Recognition of a CENP-V/GFA domain-containing protein by a minibinder

The starting design is a helical minibinder of 65 residues that lies across strands and loops of its target, a CENP-V/GFA domain-containing protein from the Patescibacteria group.

Target sequence: MKGGCHCGAIRFKVTGEPSWVGACHCVDCRKISGSPYVVFAGYKTKNVEMLQGTPKEYASSEKVRRSFCEVCSSPFAYTYVSLSSKRYPSSESGTFFIPVGVFDDPSGLAPKKHIWTAQKLPWVHIE

Starting binder sequence: GEEDEEYDLSNLFYLIYIADRGGFKDLKEARRFIRARGFKNAEAFHNAILAKKMSAKDFVAKVAQ

Here is the predicted structure of the unmutated complex.
Amino acid sequence: MKGGCHCGAIRFKVTGEPSWVGACHCVDCRKISGSPYVVFAGYKTKNVEMLQGTPKEYASSEKVRRSFCEVCSSPFAYTYVSLSSKRYPSSESGTFFIPVGVFDDPSGLAPKKHIWTAQKLPWVHIE
Amino acid sequence: GEEDEEYDLSNLFYLIYIADRGGFKDLKEARRFIRARGFKNAEAFHNAILAKKMSAKDFVAKVAQ
């Protein structure tokens, strides 16, 4: 499955099934995205290949990286970086969490879990 | 153990938060600390932080004693 940013500067491909699909309601996810919550698909790092471009990274803390397209601001991934790795994409957890909205066809990426629901907005409905 | 990380990525999200905001060197150190303090998993640890209404770093320091 392929995806990319709004402007086309970033293109990527994932192989196999996501390890996890879930919605995060935390304040950080809301502020980073400008949305009420973010649905992520988790893929093993080895199953993610960059086809075009390299996302810019925002270091929201010492080891958390939130990457995005520097041209059009579309998000790419939430990761926990390894201090020993220089290769992109990389993650100490071995997983890249990609917002489902940047996939070309996210219709099969429905969230199976909701996390940080203590910070969920009251008008957001969880089934 | 490492057996819980591939099948419960919800817990991985909480573990990343704890490792990062709690001042741990890596995920393995954070996971070991959580277990040594009798918490079932990272989500349980995070819920305890919320109940105490303190920062992750301050809570880690509190339960380290």

Every structure described here, and every gain, loss or lack of change in binding, is a computational estimate rather than a measurement.

The binder's second helix supplies most of the interface. Its L12, F13 and I16 cover a largely aromatic surface that includes target W20, F40, Y78, Y80 and F97, while Y14 and Y17 meet target W116. Farther along, D20 hydrogen-bonds to target S61, and R21 forms a salt bridge with target D28. Around this helix, L9 rests against target S19 and W20, L27 against target Y80 and S93, and H46 against target W116. All substitutions are in the binder, and each design is compared with its parent, the best design up to that point.

The first design combines L9E, in the loop before the second helix, with L50E, in the fourth helix; it is predicted to bind far more strongly than the parent. E9 gives up the leucine's contact with target W20, hydrogen-bonds to target S19 and T95, and lies against target K44. Where L50 only grazed target A118, E50 hydrogen-bonds to the backbone of target W116, T117 and A118 and to the threonine's side chain. Both sites appear to suit a carboxylate, which can accept hydrogen bonds as leucine cannot, although this design does not separate their contributions. Both substitutions are carried forward.

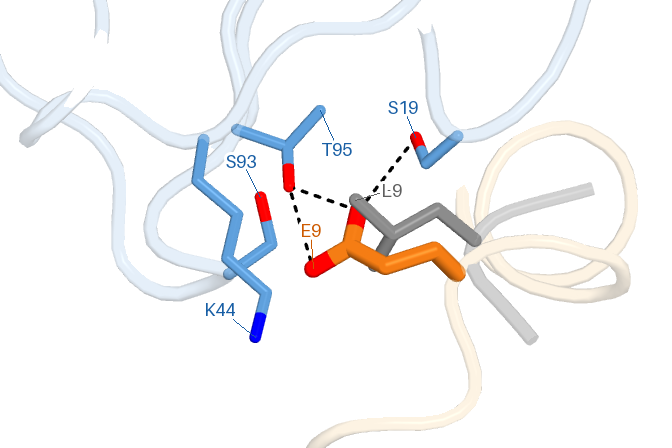
L9E near target S19, K44, S93 and T95, with the old binder laid onto the new pose, the old side chain in gray, the new in orange and target residues in blue. The close-ups each come from a single predicted structure, whose polar contacts are dashed; a bond that most other predictions lack is treated as absent in the text.

Per the model, binding after D20A moves sharply downward relative to the parent. The aspartate hydrogen-bonds to target S61 and sits against target V64, whereas alanine scarcely reaches either. Some contacts of E9 and L12 also disappear. The aspartate's bond probably helps fasten this end of the second helix, and D20 is retained.

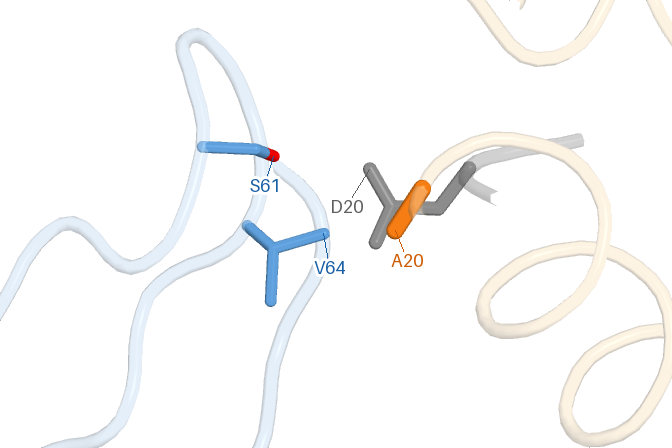
D20A beside target S61 and V64.

With I49Y, in the fourth helix, predicted binding goes down. Isoleucine leans on target W116, but tyrosine finds no lasting contact with the target. A compact, branched side chain seems to fit beside the indole better than a long aromatic one, and I49 stays.

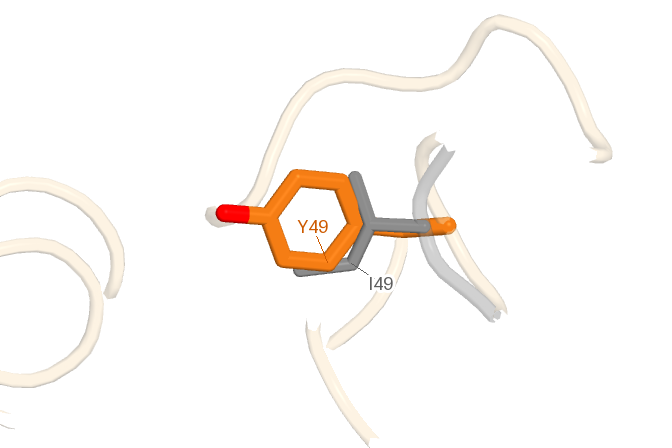
I49Y with the old binder laid onto the new pose and no target residue near enough to be drawn.

Judged against the parent, the L27F variant's modelled hold on the target is looser. Both side chains reach target Y80 from the third helix, but the nearby backbone hydrogen bond between binder K25 and target K63 is lost. The larger ring may disturb the adjoining binder loop without offering anything in return. Leucine is kept.

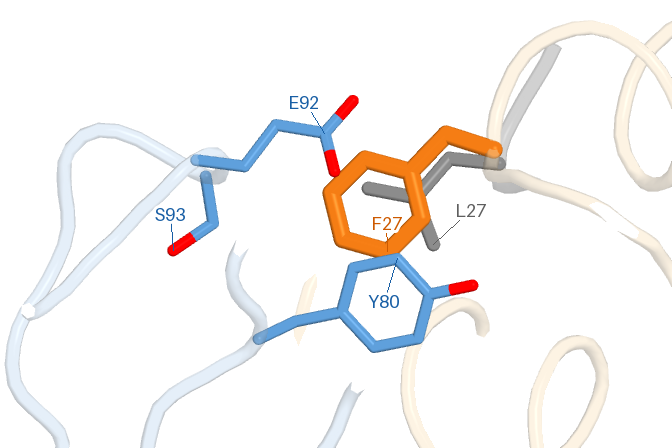
L27F among target Y80, E92 and S93.

Assessed for binding, the E50A variant is predicted to be far weaker than the parent. Alanine can make none of the glutamate's hydrogen bonds to target W116, T117 and A118, and the binder shifts on the target. Backbone amides at the start of a helix are classic partners for a carboxylate, and this single substitution suggests that E50 anchors the binder at such a site. E50 remains.

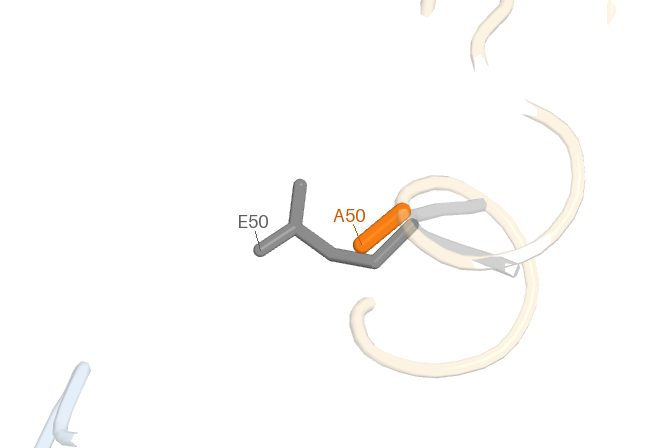
E50A with the old binder superposed on the new pose and no target residue within drawing range.

After K25R, H46T and I49M together, computed binding moves steeply downward. R25 preserves the loop's backbone hydrogen bond to target K63. In the fourth helix, T46 still touches target W116 but loses the histidine's bond to that residue's backbone and its contact with target I115, while M49 only brushes the tryptophan. Poorer enclosure of target W116 is a plausible cause, though no one substitution can be blamed. The parent is unchanged.

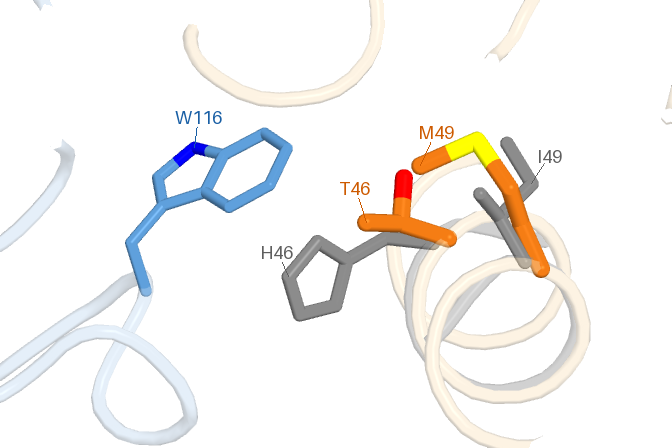
H46T and I49M around target W116, with the old binder laid onto the new pose.

What happens with E9I, S10D and D20V is that predicted binding goes down. I9 exchanges hydrogen bonds for nonpolar contact with target W20, T95 and F97, and D10 gains a hydrogen bond to target W20. V20 lies against target S61 and Y80 but cannot bond to the serine hydroxyl. The new contacts apparently fail to repay the polar ones surrendered at both ends of the helix, and none of the substitutions is adopted.

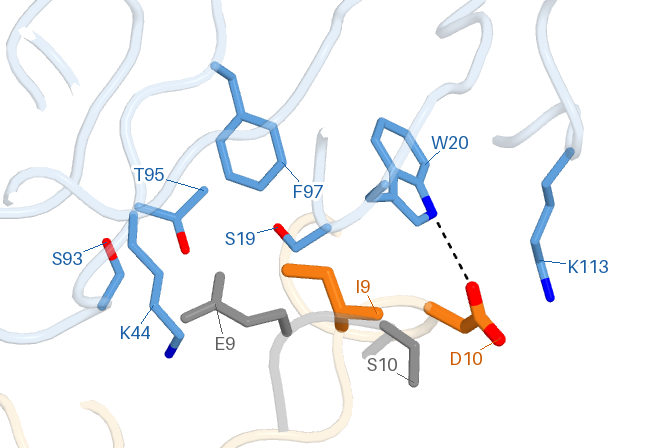
E9I and S10D with target S19, W20, K44, T95, F97 and K113.

With E9F and E50L, the modelled hold is much looser than the parent's. F9 settles against target S19, W20 and F97 without the glutamate's hydrogen bonds, L50 makes only glancing contact with target A118, and the pose shifts. The resemblance to E50A suggests that hydrophobic bulk cannot replace the carboxylate at position 50, although F9 may share the cost. Both glutamates stay.

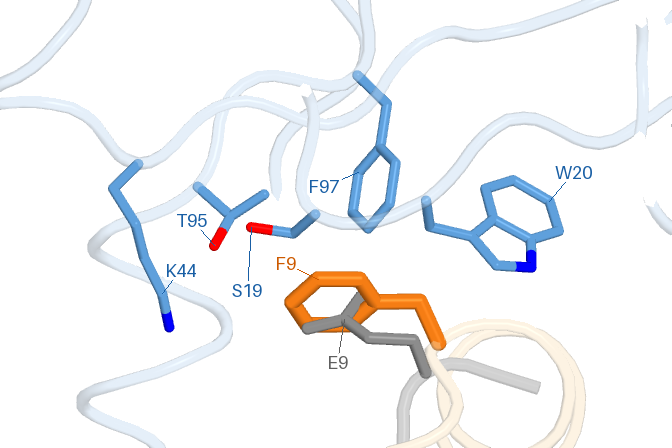
E9F near target S19, W20, K44, T95 and F97, with the old binder laid onto the new pose.

The R21K variant is predicted to bind more strongly than the parent. Lysine keeps the salt bridge to target D28, so the local contact does not explain the gain. Elsewhere, A19 now meets target Y80 and the backbone of L27 hydrogen-bonds to target E92, although binder D26 comes close to that same acidic residue. The smaller charged group may let this end of the binder seat better. This design becomes the parent.

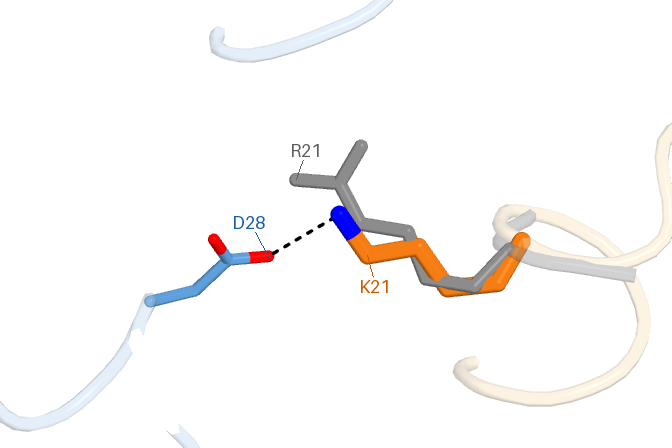
R21K opposite target D28.

Per the model, binding after L12H and Y14I moves neither appreciably up nor down. H12 largely withdraws from the leucine's contacts with target S93, T95 and F97, while I14 maintains the tyrosine's contact with target I115. These second-helix positions seem to allow some variation, though opposing effects could be cancelling. Neither substitution is carried forward.

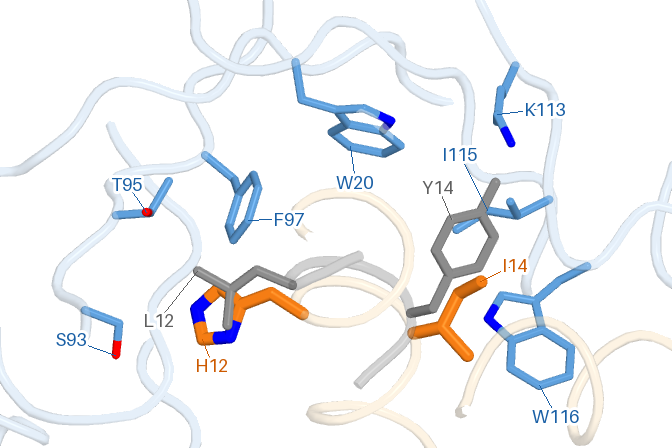
L12H and Y14I with target W20, S93, T95, F97, I115 and W116.

With S10D and L27F, expected binding goes down. Position 10 stays at the fringe of the interface. F27 retains contact with target Y80 and S93 but loses the leucine's contact and backbone hydrogen bond with target E92. Since L27F alone was also unfavorable, the ring is the likelier cause, and the parent stands.

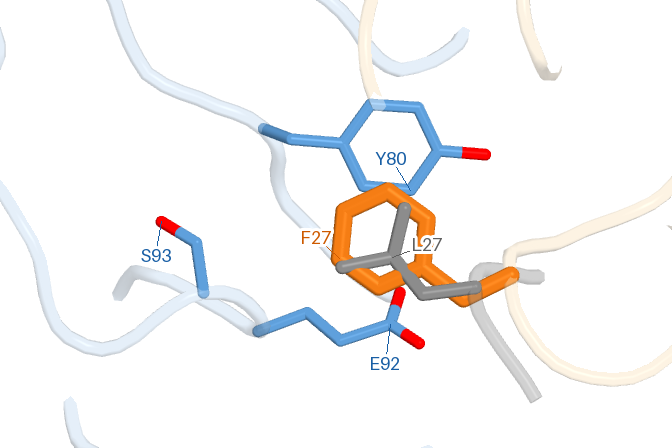
L27F beside target Y80, E92 and S93.

Judged against the parent, the design bearing Y17Q, A36S and H46L has a firmer predicted hold. Y17 lay against target C26 and W116 and hydrogen-bonded to target Q119; Q17 instead hydrogen-bonds to target Y78 and W116 while still resting on the tryptophan. Its amide, both donor and acceptor, seems well suited to linking these polar aromatic residues. L46 keeps the histidine's contacts with target I115 and W116 without its hydrogen bond, and position 36 has no stable target contact before or after. The shares of the gain are not resolved here, and all three substitutions pass into the new parent.

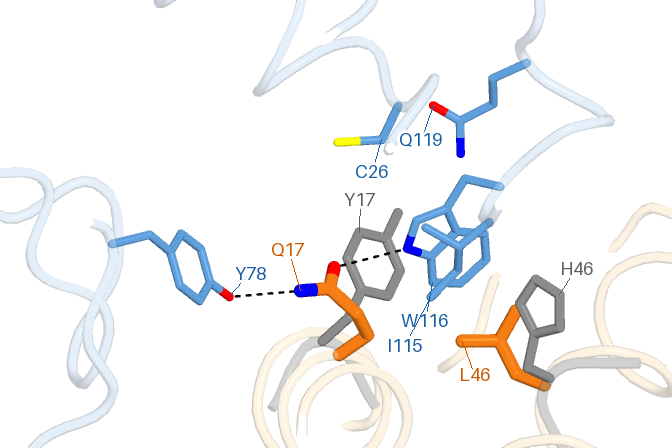
Y17Q and H46L among target C26, Y78, I115, W116 and Q119.

The variant with Y7H, L12S and L27T is computed to bind far less strongly than the parent. Loop position 7 has little contact to lose. S12, however, keeps only a faint touch on target F97, and T27 holds target Y80 while releasing target E92 and S93. Replacing both leucines with small polar residues probably leaves this flank of the interface poorly filled, and the design is set aside.

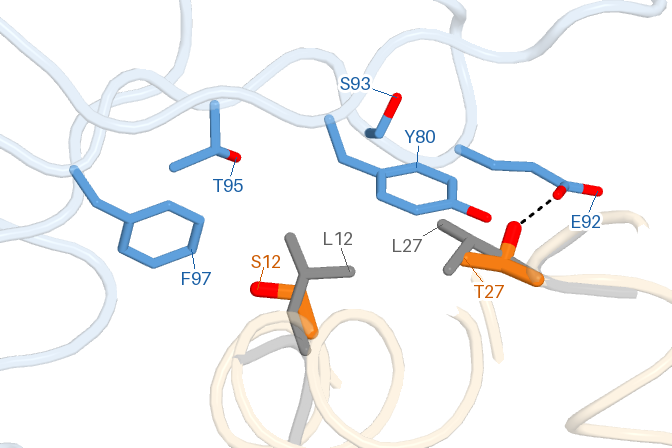
L27T and L12S with target Y80, E92, S93, T95 and F97.

After E9D, F13W and A56E, modelled binding moves sharply downward. D9 preserves the salt bridge that E9 makes with target K44 in this parent, and E56, in the fifth helix, adds hydrogen bonds to target Q119. W13 occupies the phenylalanine's aromatic site but loses target C24, the pose shifts, and Q17 no longer rests on target W116. An indole too large for the site is a reasonable inference, though it is not tested alone. The parent is retained.

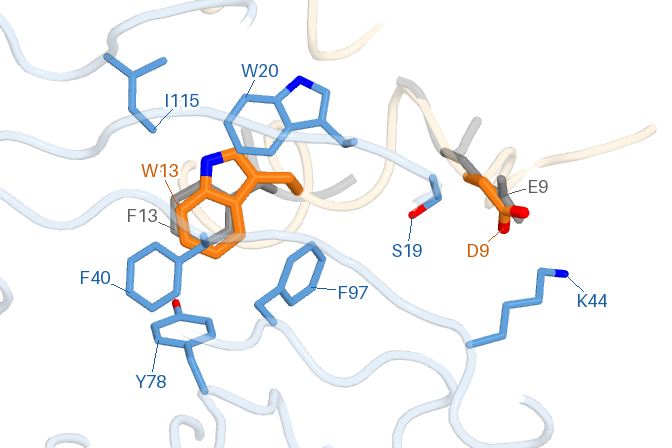
F13W and E9D with target S19, W20, F40, K44, Y78, F97 and I115.

What happens with the reversion Q17Y is that predicted binding falls a long way. Tyrosine still lies against target W116, but the hydrogen bonds to target Y78 and W116 vanish, as does the contact of binder K21 with the tryptophan. This design isolates position 17 and suggests that the glutamine's bonds are worth more here than a large ring. Q17 is kept.

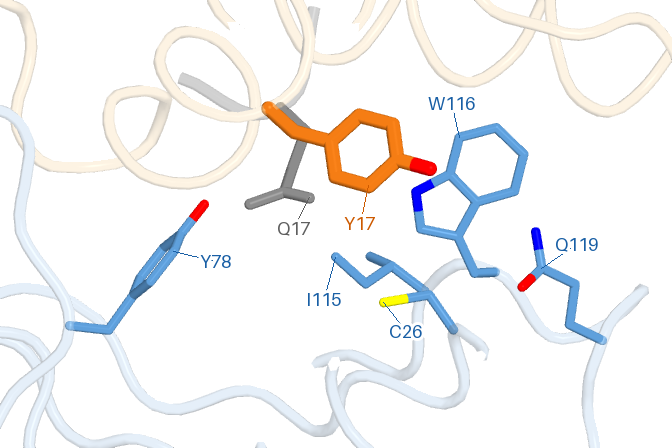
Q17Y among target C26, Y78, I115, W116 and Q119.

With S10E, K25E and V63L, the computed hold is about as firm as the parent's. E10 only skims target W20, and position 63, in the binder's fifth helix, makes no persistent contact. E25 keeps the hydrogen bond to target K63 despite the reversed charge, as is reasonable for a bond made through the binder's backbone. The parent is not replaced.

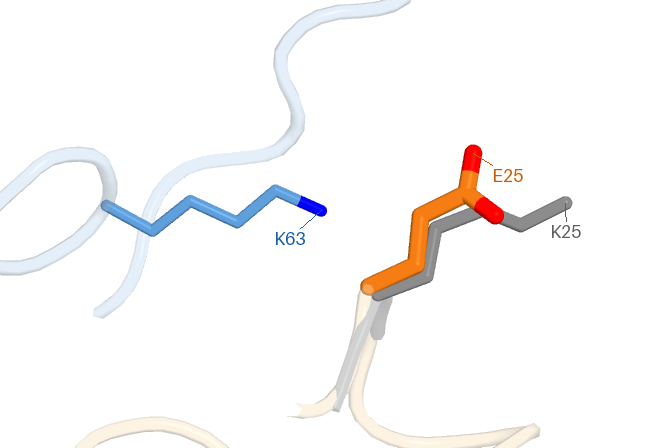
K25E beside target K63.

The design with Q17Y, D26S and E50L is predicted to bind much less strongly than the parent. S26 removes a negative charge from the vicinity of target E92, which in principle should help. But Y17 and L50 forfeit the hydrogen bonds of their predecessors around target W116, and single substitutions have already shown both positions to be sensitive. Any electrostatic relief is presumably overwhelmed, and nothing is carried forward.

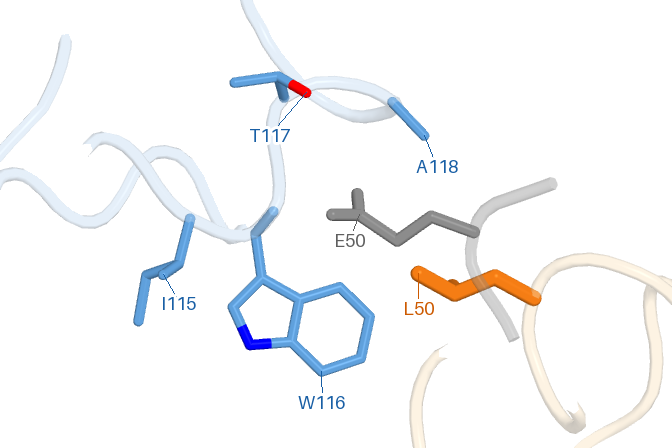
E50L near target I115, W116, T117 and A118.

Per the model, binding after S10I, Q17H and L46F moves far downward. I10 gains contact with target W20, and F46 meets target I115 and W116 as leucine did. H17 hydrogen-bonds to target W116 but not to target Y78, and F13, Y14 and E50 each lose some contact. The broken link to the tyrosine, or crowding by the new rings, may be responsible. The parent stands.

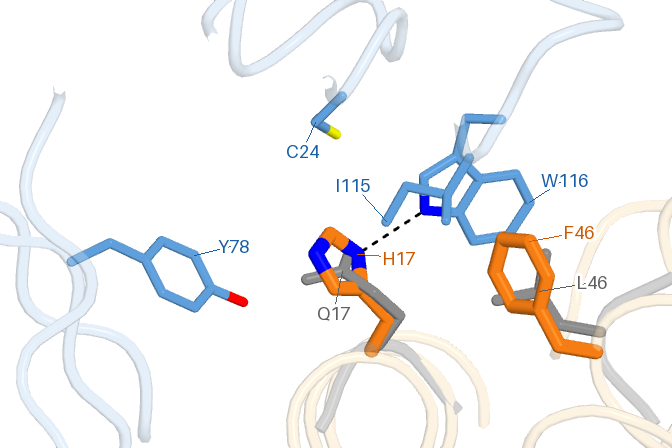
Q17H and L46F with target C24, Y78, I115 and W116.

The best design overall therefore carries L9E, Y17Q, R21K, A36S, H46L and L50E. It is predicted to bind far more strongly than the starting design, and its interface is modelled with confidence.

Final binder sequence: GEEDEEYDESNLFYLIQIADKGGFKDLKEARRFIRSRGFKNAEAFLNAIEAKKMSAKDFVAKVAQ

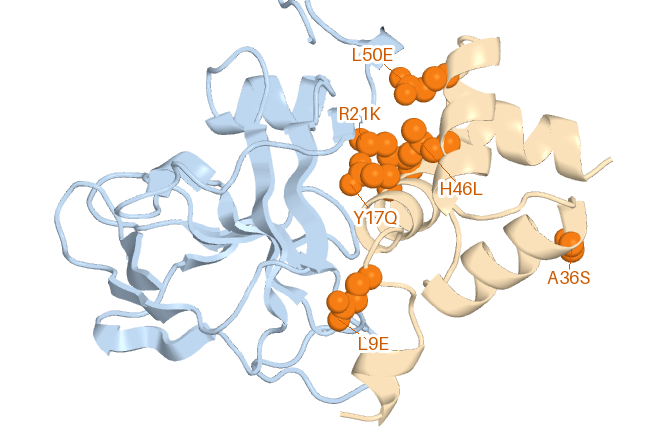
The whole final complex, with the target in pale blue, the binder in pale orange and side chains that differ from the start as orange spheres.

The predictions favor a binder that covers this target's aromatic surface with closely fitting nonpolar side chains and surrounds them with well-placed polar groups. F13 lies at the center, flanked by L12 and I16, with L27 against target Y80, and L46 and I49 against target W116. The clearest polar preferences, each supported by a single substitution, are glutamate at 50 for the backbone of target W116 through A118, glutamine at 17 for target Y78 and W116, and aspartate at 20 for target S61. Lysine is preferred to arginine at 21, opposite target D28. Glutamate at 9 complements target K44, though its contribution is never isolated.

Binder positions 10, 25 and 63 appear more permissive, and positions 12 and 14 accept at least one paired change. The predictions disfavor exchanging the polar anchors for nonpolar residues and placing aromatic rings at 17, 27 or 49. On the less direct evidence of combined substitutions, they also argue against enlarging F13 or making both L12 and L27 small and polar.